A two-helix minibinder against a putative pre-16S rRNA nuclease

A proline sits at the end of a loop, just ahead of a strand of three leucines and a tryptophan. This largely hydrophobic stretch runs through the binding site on the target, a putative pre-16S rRNA nuclease from Alphaproteobacteria. All structures here are computed, and every statement about binding is a prediction drawn from a modeled interface.

The target sequence is MRLLGIDLGDKTVGLSLSDTTWTIASPYQTLARSSDQKAIDDLKKVIQEFSIMAIVMGYPLNMNGSAGPQSQKVVQFSEKLLTNHKIPLLLWDERLSTAAVTRTLITADVSRKKQKKAVDKLAATFILQGVLDSLNF

The 68-residue starting binder is MKKKKKEKIKELRLLLKFARRLAEAYEEFIEIYKKNDDDFSAEEEERLNEFYKKAFKNIKEKAIEILK

Co-folded model of the target and the binder:
Amino acid sequence: MRLLGIDLGDKTVGLSLSDTTWTIASPYQTLARSSDQKAIDDLKKVIQEFSIMAIVMGYPLNMNGSAGPQSQKVVQFSEKLLTNHKIPLLLWDERLSTAAVTRTLITADVSRKKQKKAVDKLAATFILQGVLDSLNF
Amino acid sequence: MKKKKKEKIKELRLLLKFARRLAEAYEEFIEIYKKNDDDFSAEEEERLNEFYKKAFKNIKEKAIEILK
């Protein structure tokens, strides 16, 4: 069974997958977020296809540590996942990983449209890898 | 005796690692809100507790599913 990493954007859902030994995270896909219910339905297919045991959700905090409107949106989306899919879920503080730094570096190096999709998947990968490193052993 | 029983034990060990980290994350988020929200109310704390209660319930349900 694998873990699924998620970076929730306003219009996108960036996805990453762990291996079955929970050692290495890899980028997987960026889903459209035309509505929350559509994204939740699309995630059900991923959960079933890859036999996902649990979800790691990135939780964005302002650099000063305060919660903002994006943090509230992440909690609301996560509650829908907990209820609709009955899957274990962990909120991960993105400041505990290199996801924010990596997002900045990738944005500097790629075109605008490709940047968004690439950044979402890579952010989800670094979020998931941070959790895997904390669990490994 | 089949390899599937050993695989269930391995999966349960992974789920327990995840559950431990979930418990630690819950404690960390409580501390973050206390530090950075002077108005962290009893209602907000209850809402966060209900969120994590659902998250832990789903751990239990996953464990039951693995044991089937």

From the binder's first helix, Phe18 lies among target Leu3, Trp22, Ala54, Pro88, Leu89 and Leu90. From the second, Phe51 meets the target helix bearing Leu82, and Asn58 hydrogen-bonds to the backbone of target Leu82 and Ile87. Each step edits the binder and is compared with the working design, the best so far.

The first step combines R21Y and K62R, and predicted affinity falls sharply. Binder Arg21 lies along target Leu90, Trp92 and Leu135, while binder Lys62 rests against target Met53 and Pro88. Tyrosine is stiffer than arginine, and arginine has a broader charged tip than lysine, so either might fit poorly. The variant cannot be placed reliably, leaving its contacts unknown.

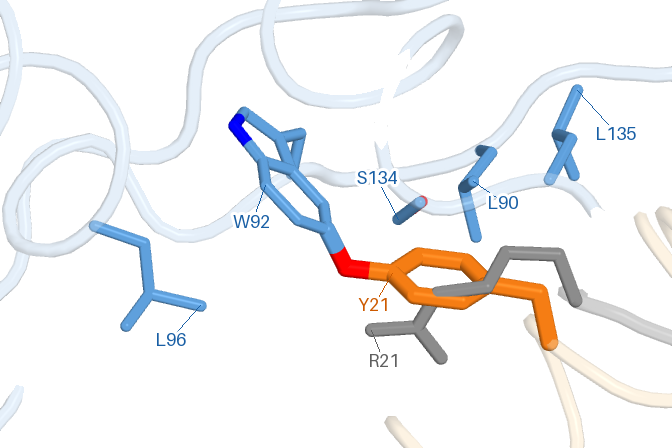
R21Y near target Leu90, Trp92 and Leu135, with the old side chain gray, the new one orange and target residues blue. Throughout, dashed lines are the polar contacts of just the one model drawn; the text goes by what most predictions agree on, which may be fewer bonds.

A55G with K62H is predicted to weaken binding greatly, again with no dependable placement. In the working design, binder Ala55 touches target Leu82. Glycine removes that methyl group and tends to destabilize helices, while histidine lacks the long carbon chain that lysine lays against target Met53 and Pro88. Either could contribute.

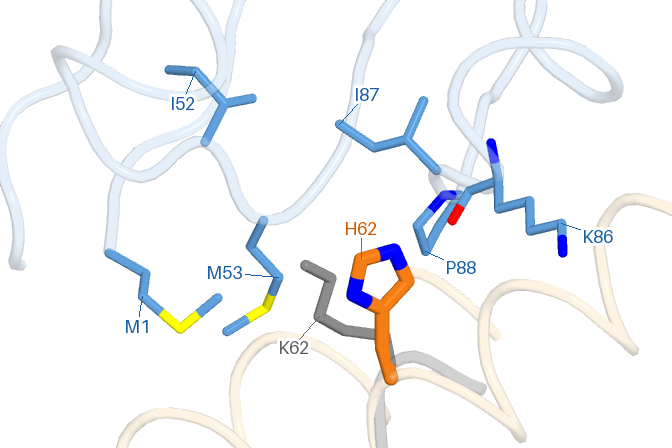
K62H near target Met53 and Pro88, with the variant laid onto the earlier design's pose.

With F29Q and K62M, predicted affinity rises. In the first helix, binder Gln29 keeps the phenylalanine's contact with target Tyr59 but gives up Leu91. In the second, binder Met62 retains target Met53 and Pro88 and adds Met1. Methionine offers much of lysine's reach without its charge, which plausibly suits this nonpolar patch, although the gain belongs to the pair. Both edits enter the working design.

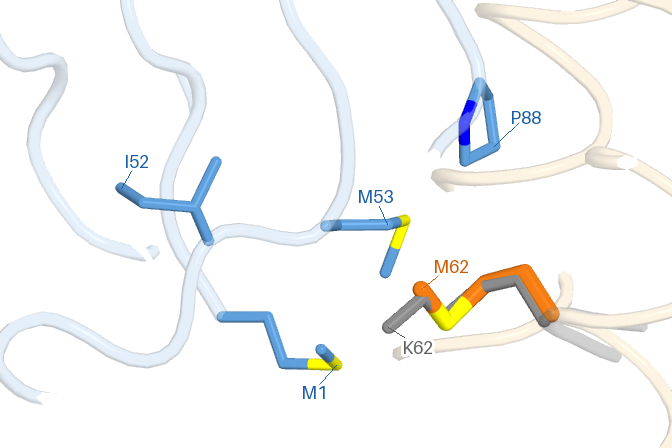
K62M beside target Met1, Met53 and Pro88.

The next step, R47Q with A55P, is predicted to be damaging. Binder Arg47 only grazes target Glu79, and glutamine finds no stable partner. Binder Pro55 contacts target Leu82, but neighboring Asn58 loses its hydrogen bond to that residue's backbone, and Met62 leaves target Met1. Proline, which cannot donate a helical hydrogen bond, may distort the second helix.

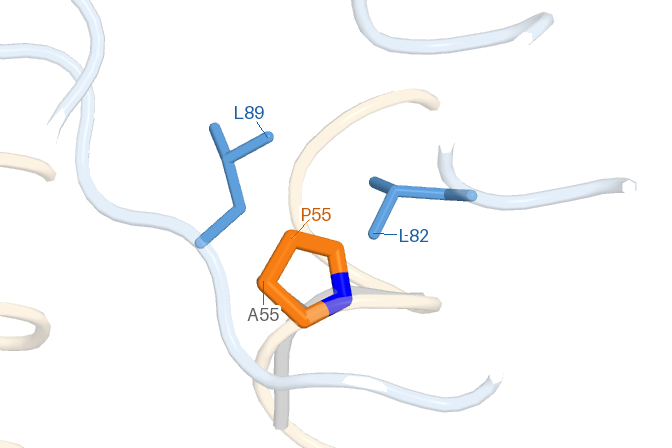
A55P beside target Leu82 and Leu89.

Predicted affinity drops steeply with R21Q and R47Y. The shorter binder Gln21 reaches target Leu90 but no longer Trp92 or Leu135, and binder Tyr47 settles against target Glu79. Binder Phe18 also loses target Leu3 and Trp22, suggesting that the first helix sits less well in its hydrophobic seat.

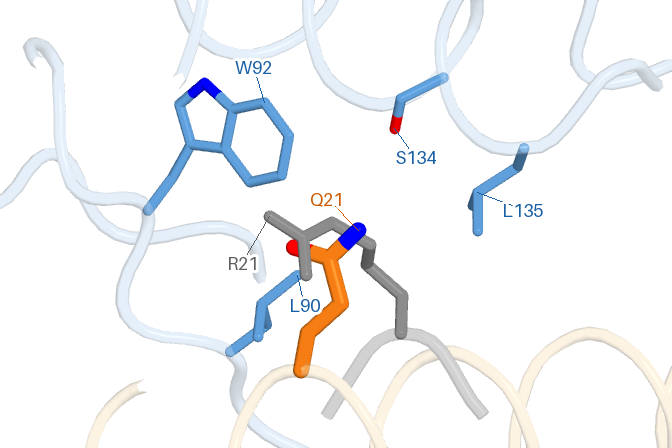
R21Q near target Leu90, Trp92 and Leu135.

A25E and M62Y together are predicted to be severely damaging. Binder position 25 goes from skimming target Leu90 and Leu91 to resting on Leu90. Binder Tyr62 keeps target Met53 and Pro88 but trades Met1 for Ile87, and binder Lys57 comes close to the like-charged target Lys86. The rigid ring may fit less well than methionine, and the charges may repel.

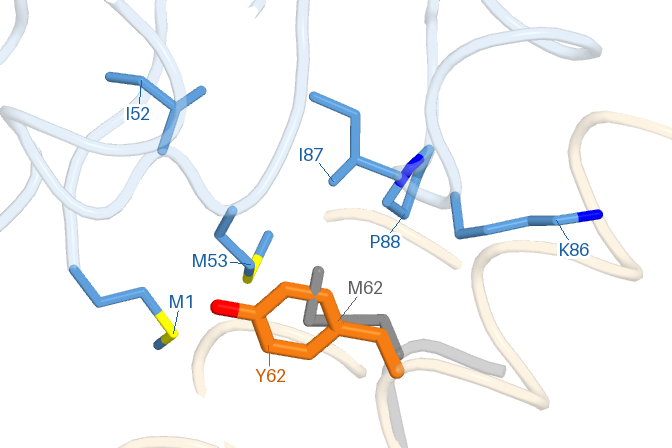
M62Y among target Met1, Met53, Ile87 and Pro88.

Pairing A55G with N58F is predicted to weaken binding markedly. Binder Gly55 keeps only a faint touch on target Pro88. Binder Phe58 covers target Leu82, Lys86, Ile87 and Pro88, but cannot make asparagine's hydrogen bonds to the backbone there. Added hydrophobic surface may be a poor exchange for those bonds, though glycine could also loosen the helix.

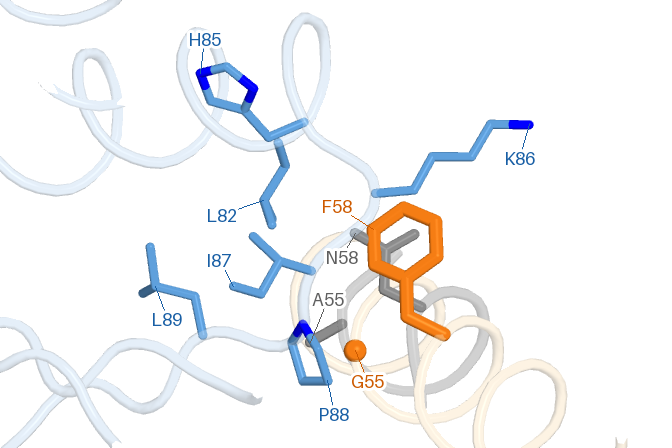
N58F and A55G near target Leu82, Lys86, Ile87 and Pro88.

Y52L and M62S bring a large fall in predicted affinity, and the binder's position becomes uncertain. Binder Tyr52 has only a glancing contact with target Leu91, though it may support the binder's own fold. Serine at 62 is probably too short and polar to cover target Met1, Met53 and Pro88.

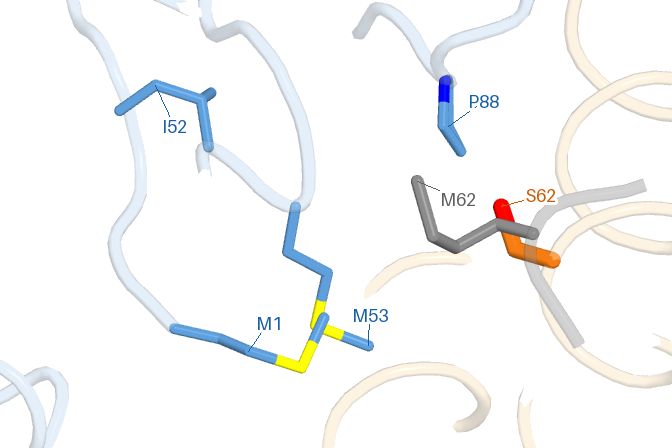
M62S near target Met1, Met53 and Pro88.

For M62E with I66V, predicted affinity falls heavily. Binder Glu62 merely brushes target Pro88, and Val66 loses isoleucine's light touch on target Met53. A carboxylate seems ill suited to this nonpolar surface. Farther along, binder Gln29 and Tyr33 gain hydrogen bonds to the target, but Phe18 loses target Leu3 and Asn58 its bond to the Leu82 backbone.

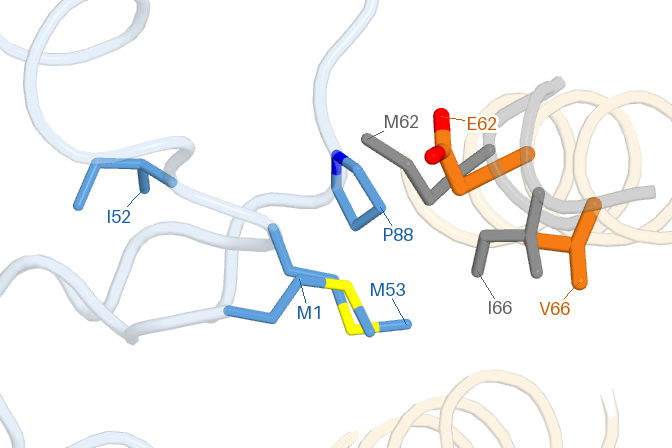
M62E and I66V near target Met1, Met53 and Pro88.

The combination of R21L and E44R is predicted to weaken binding. Binder Leu21 keeps target Trp92 and Leu135 and adds Ser134, while Arg44, at a previously unengaged position, hydrogen-bonds to the backbone of target Ala67. These local gains do not explain the result. The cost may lie elsewhere, as binder Phe51 loses target Glu79 and Asn58 its bond to the Leu82 backbone.

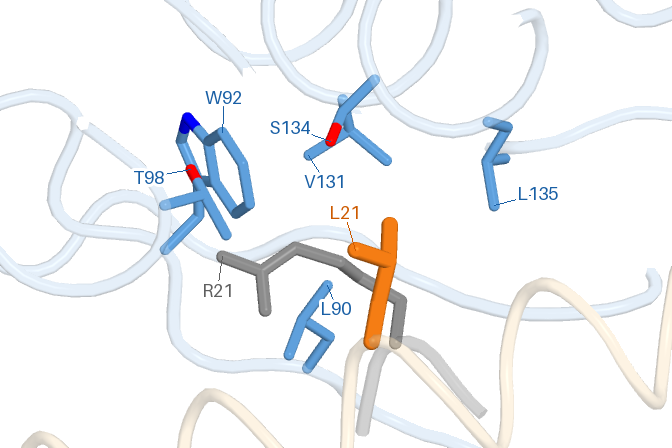
R21L beside target Trp92, Ser134 and Leu135.

Q29W with E44T is predicted to be strongly damaging. Where binder Gln29 meets only target Tyr59, tryptophan also spreads over Leu61, Leu91, Trp92 and Asp93 and hydrogen-bonds to the Leu91 backbone. Binder position 44 stays out of steady contact. The contacts do not account for the loss, although threonine is a poorer helix former than glutamate.

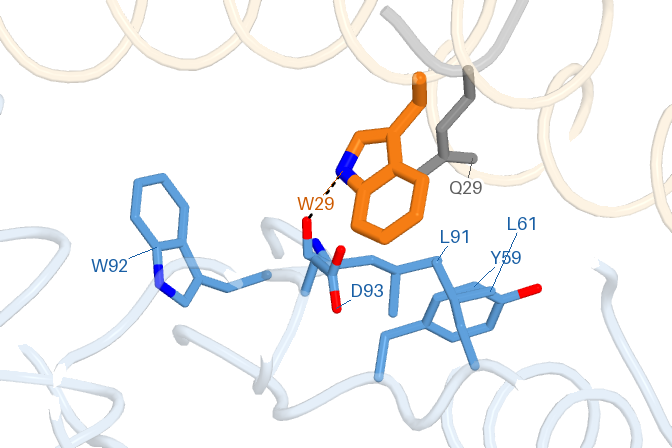
Q29W among target Tyr59, Leu61, Leu91, Trp92 and Asp93.

After L14S and K17L, predicted affinity is much lower. Binder Leu14 rests on target Trp22, and Lys17 lightly touches target Leu135 and Asn136; neither replacement holds a lasting contact. The binder shifts, and its Phe18 also leaves Trp22. A polar serine may be a poor partner for that ring, though the edit at 17 could share the blame.

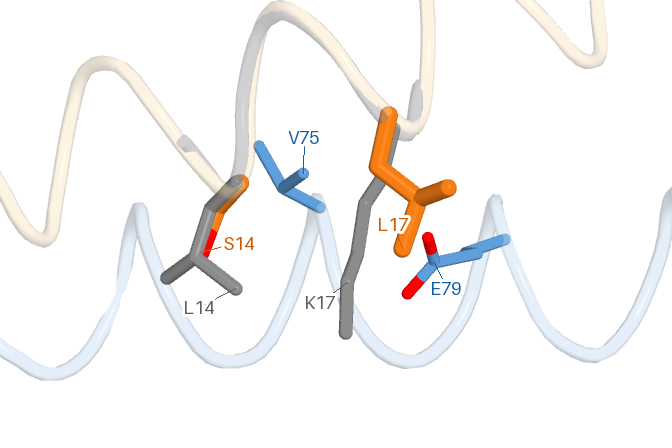
L14S and K17L, with the old binder laid onto the new pose and target Val75 and Glu79 drawn.

E11A with A55M is predicted to be tolerated, with essentially no change. Binder Ala11 gives up target Met1 and most of its contact with Met53, while binder Met55 fills in against target Leu82, Pro88 and Leu89. Binder Phe51 and Lys54 lose Leu82, and Phe18 loses Leu89, so methionine may largely take over surface that was already covered. Neither edit is kept.

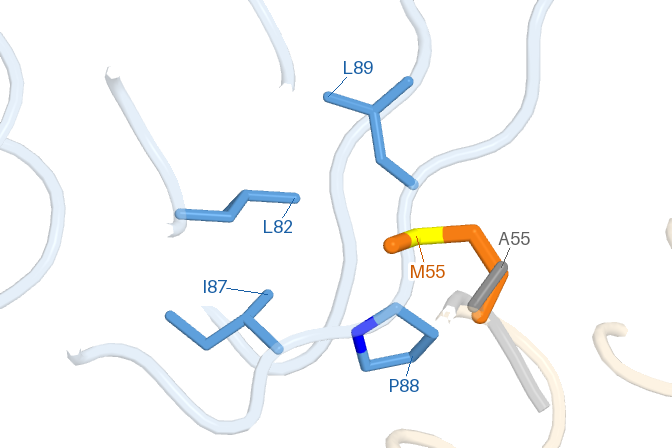
A55M against target Leu82, Pro88 and Leu89.

With A25F and E44T, predicted affinity falls far, and no trustworthy arrangement emerges. Binder Ala25 sits just off target Leu90 and Leu91, where a phenyl ring may lack room. However, E44T also accompanies the large loss with Q29W, so the two effects cannot be separated.

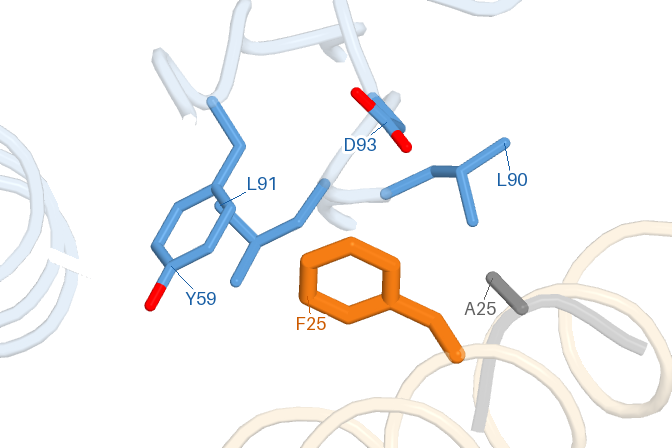
A25F near target Leu90 and Leu91.

N58T and I59L are predicted to weaken binding substantially. Binder Leu59 meets target Pro88 just as isoleucine does. Binder Thr58 stays against target Lys86, Ile87 and Pro88 but loses both backbone hydrogen bonds. Together with the N58F variant, this suggests that the reach and geometry of asparagine's amide matter, although neither substitution is tested alone.

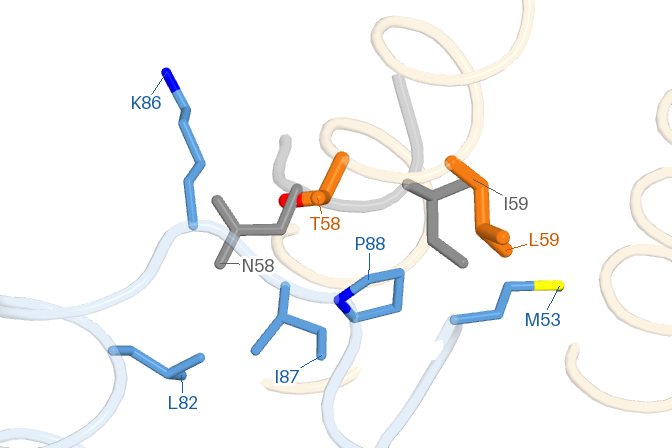
N58T and I59L near target Leu82, Ile87 and Pro88.

L14A with A25D leaves predicted affinity about level. Binder Ala14 still contacts target Trp22, so a small nonpolar side chain apparently suffices. Binder Asp25 rests on target Leu90, which suggests that negative charge at 25 does not by itself explain the loss with A25E and M62Y. The working design stays as it is.

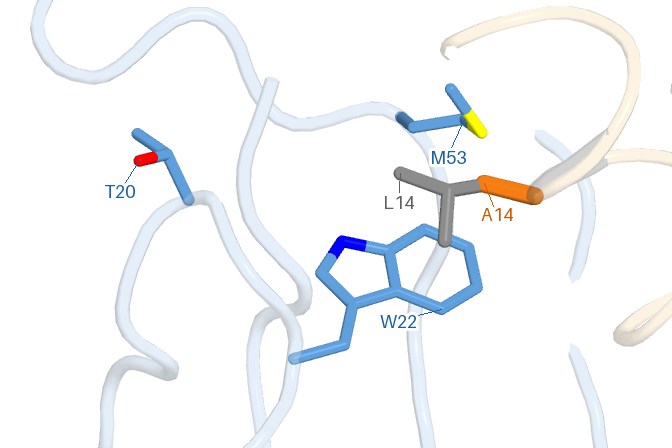
L14A beside target Trp22 and Met53.

E11D with Y33L is predicted to be advantageous. The shorter binder Asp11 keeps target Met1 and Met53 and adds a hydrogen bond to the Met1 backbone. Binder Leu33 sits against target Ala67, which tyrosine only skims. Between them, binder Leu14 gains target Met53, Arg21 hydrogen-bonds to Ser134, and Ala25 meets Leu90. The first helix appears to seat more closely, though neither edit can take sole credit. Both are carried forward.

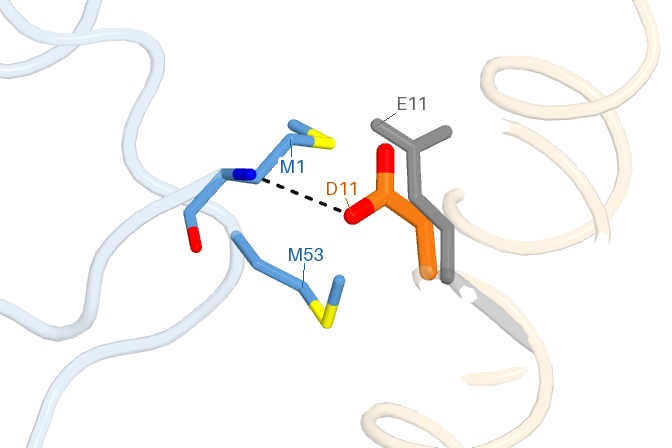
E11D beside target Met1 and Met53.

The best design overall carries E11D, F29Q, Y33L and K62M. It has a confidently modeled interface and is predicted to bind far more strongly than the start.

Its sequence is MKKKKKEKIKDLRLLLKFARRLAEAYEEQIEILKKNDDDFSAEEEERLNEFYKKAFKNIKEMAIEILK

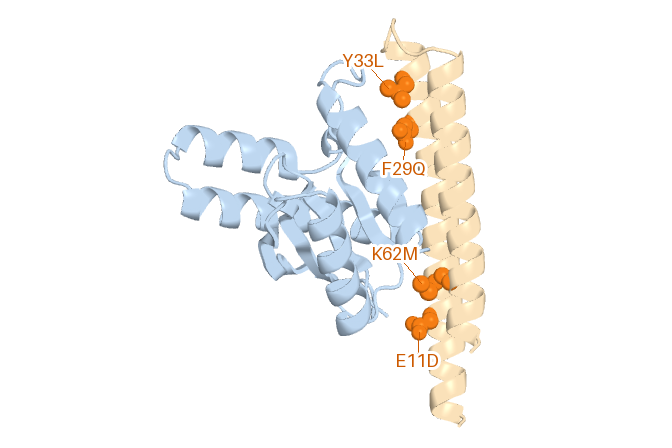
The final complex, with the target pale blue, the binder pale orange and side chains that differ from the start as orange spheres.

For this target, the predictions favor a hydrophobic center held by a few well-placed polar groups. Binder Phe18 covers the surface from target Trp22 to Pro88 and Leu90, and Phe51 covers Val75, Leu82 and Leu91; neither is varied, so their importance is inferred from contacts. Binder position 58 favors asparagine, bonded to the backbone of target Leu82 and Ile87. Position 62 favors flexible, uncharged methionine over target Met1, Met53 and Pro88. Position 21 favors arginine, lying along target Trp92 and Leu135 and bonding to Ser134, while position 14 does best with a nonpolar side chain facing Trp22.

Toward the edges, the predictions favor binder Asp11 by target Met1, Gln29 bonded to Tyr59, and Leu33 against Ala67. They argue against glycine or proline at binder position 55, charged, aromatic or very short residues at 62, large rings at 25 or 29, and threonine at 44, though all this evidence comes from paired edits. Extra contacts are a poor guide to predicted affinity here, especially when they come at the expense of those made by binder Phe18 and Asn58.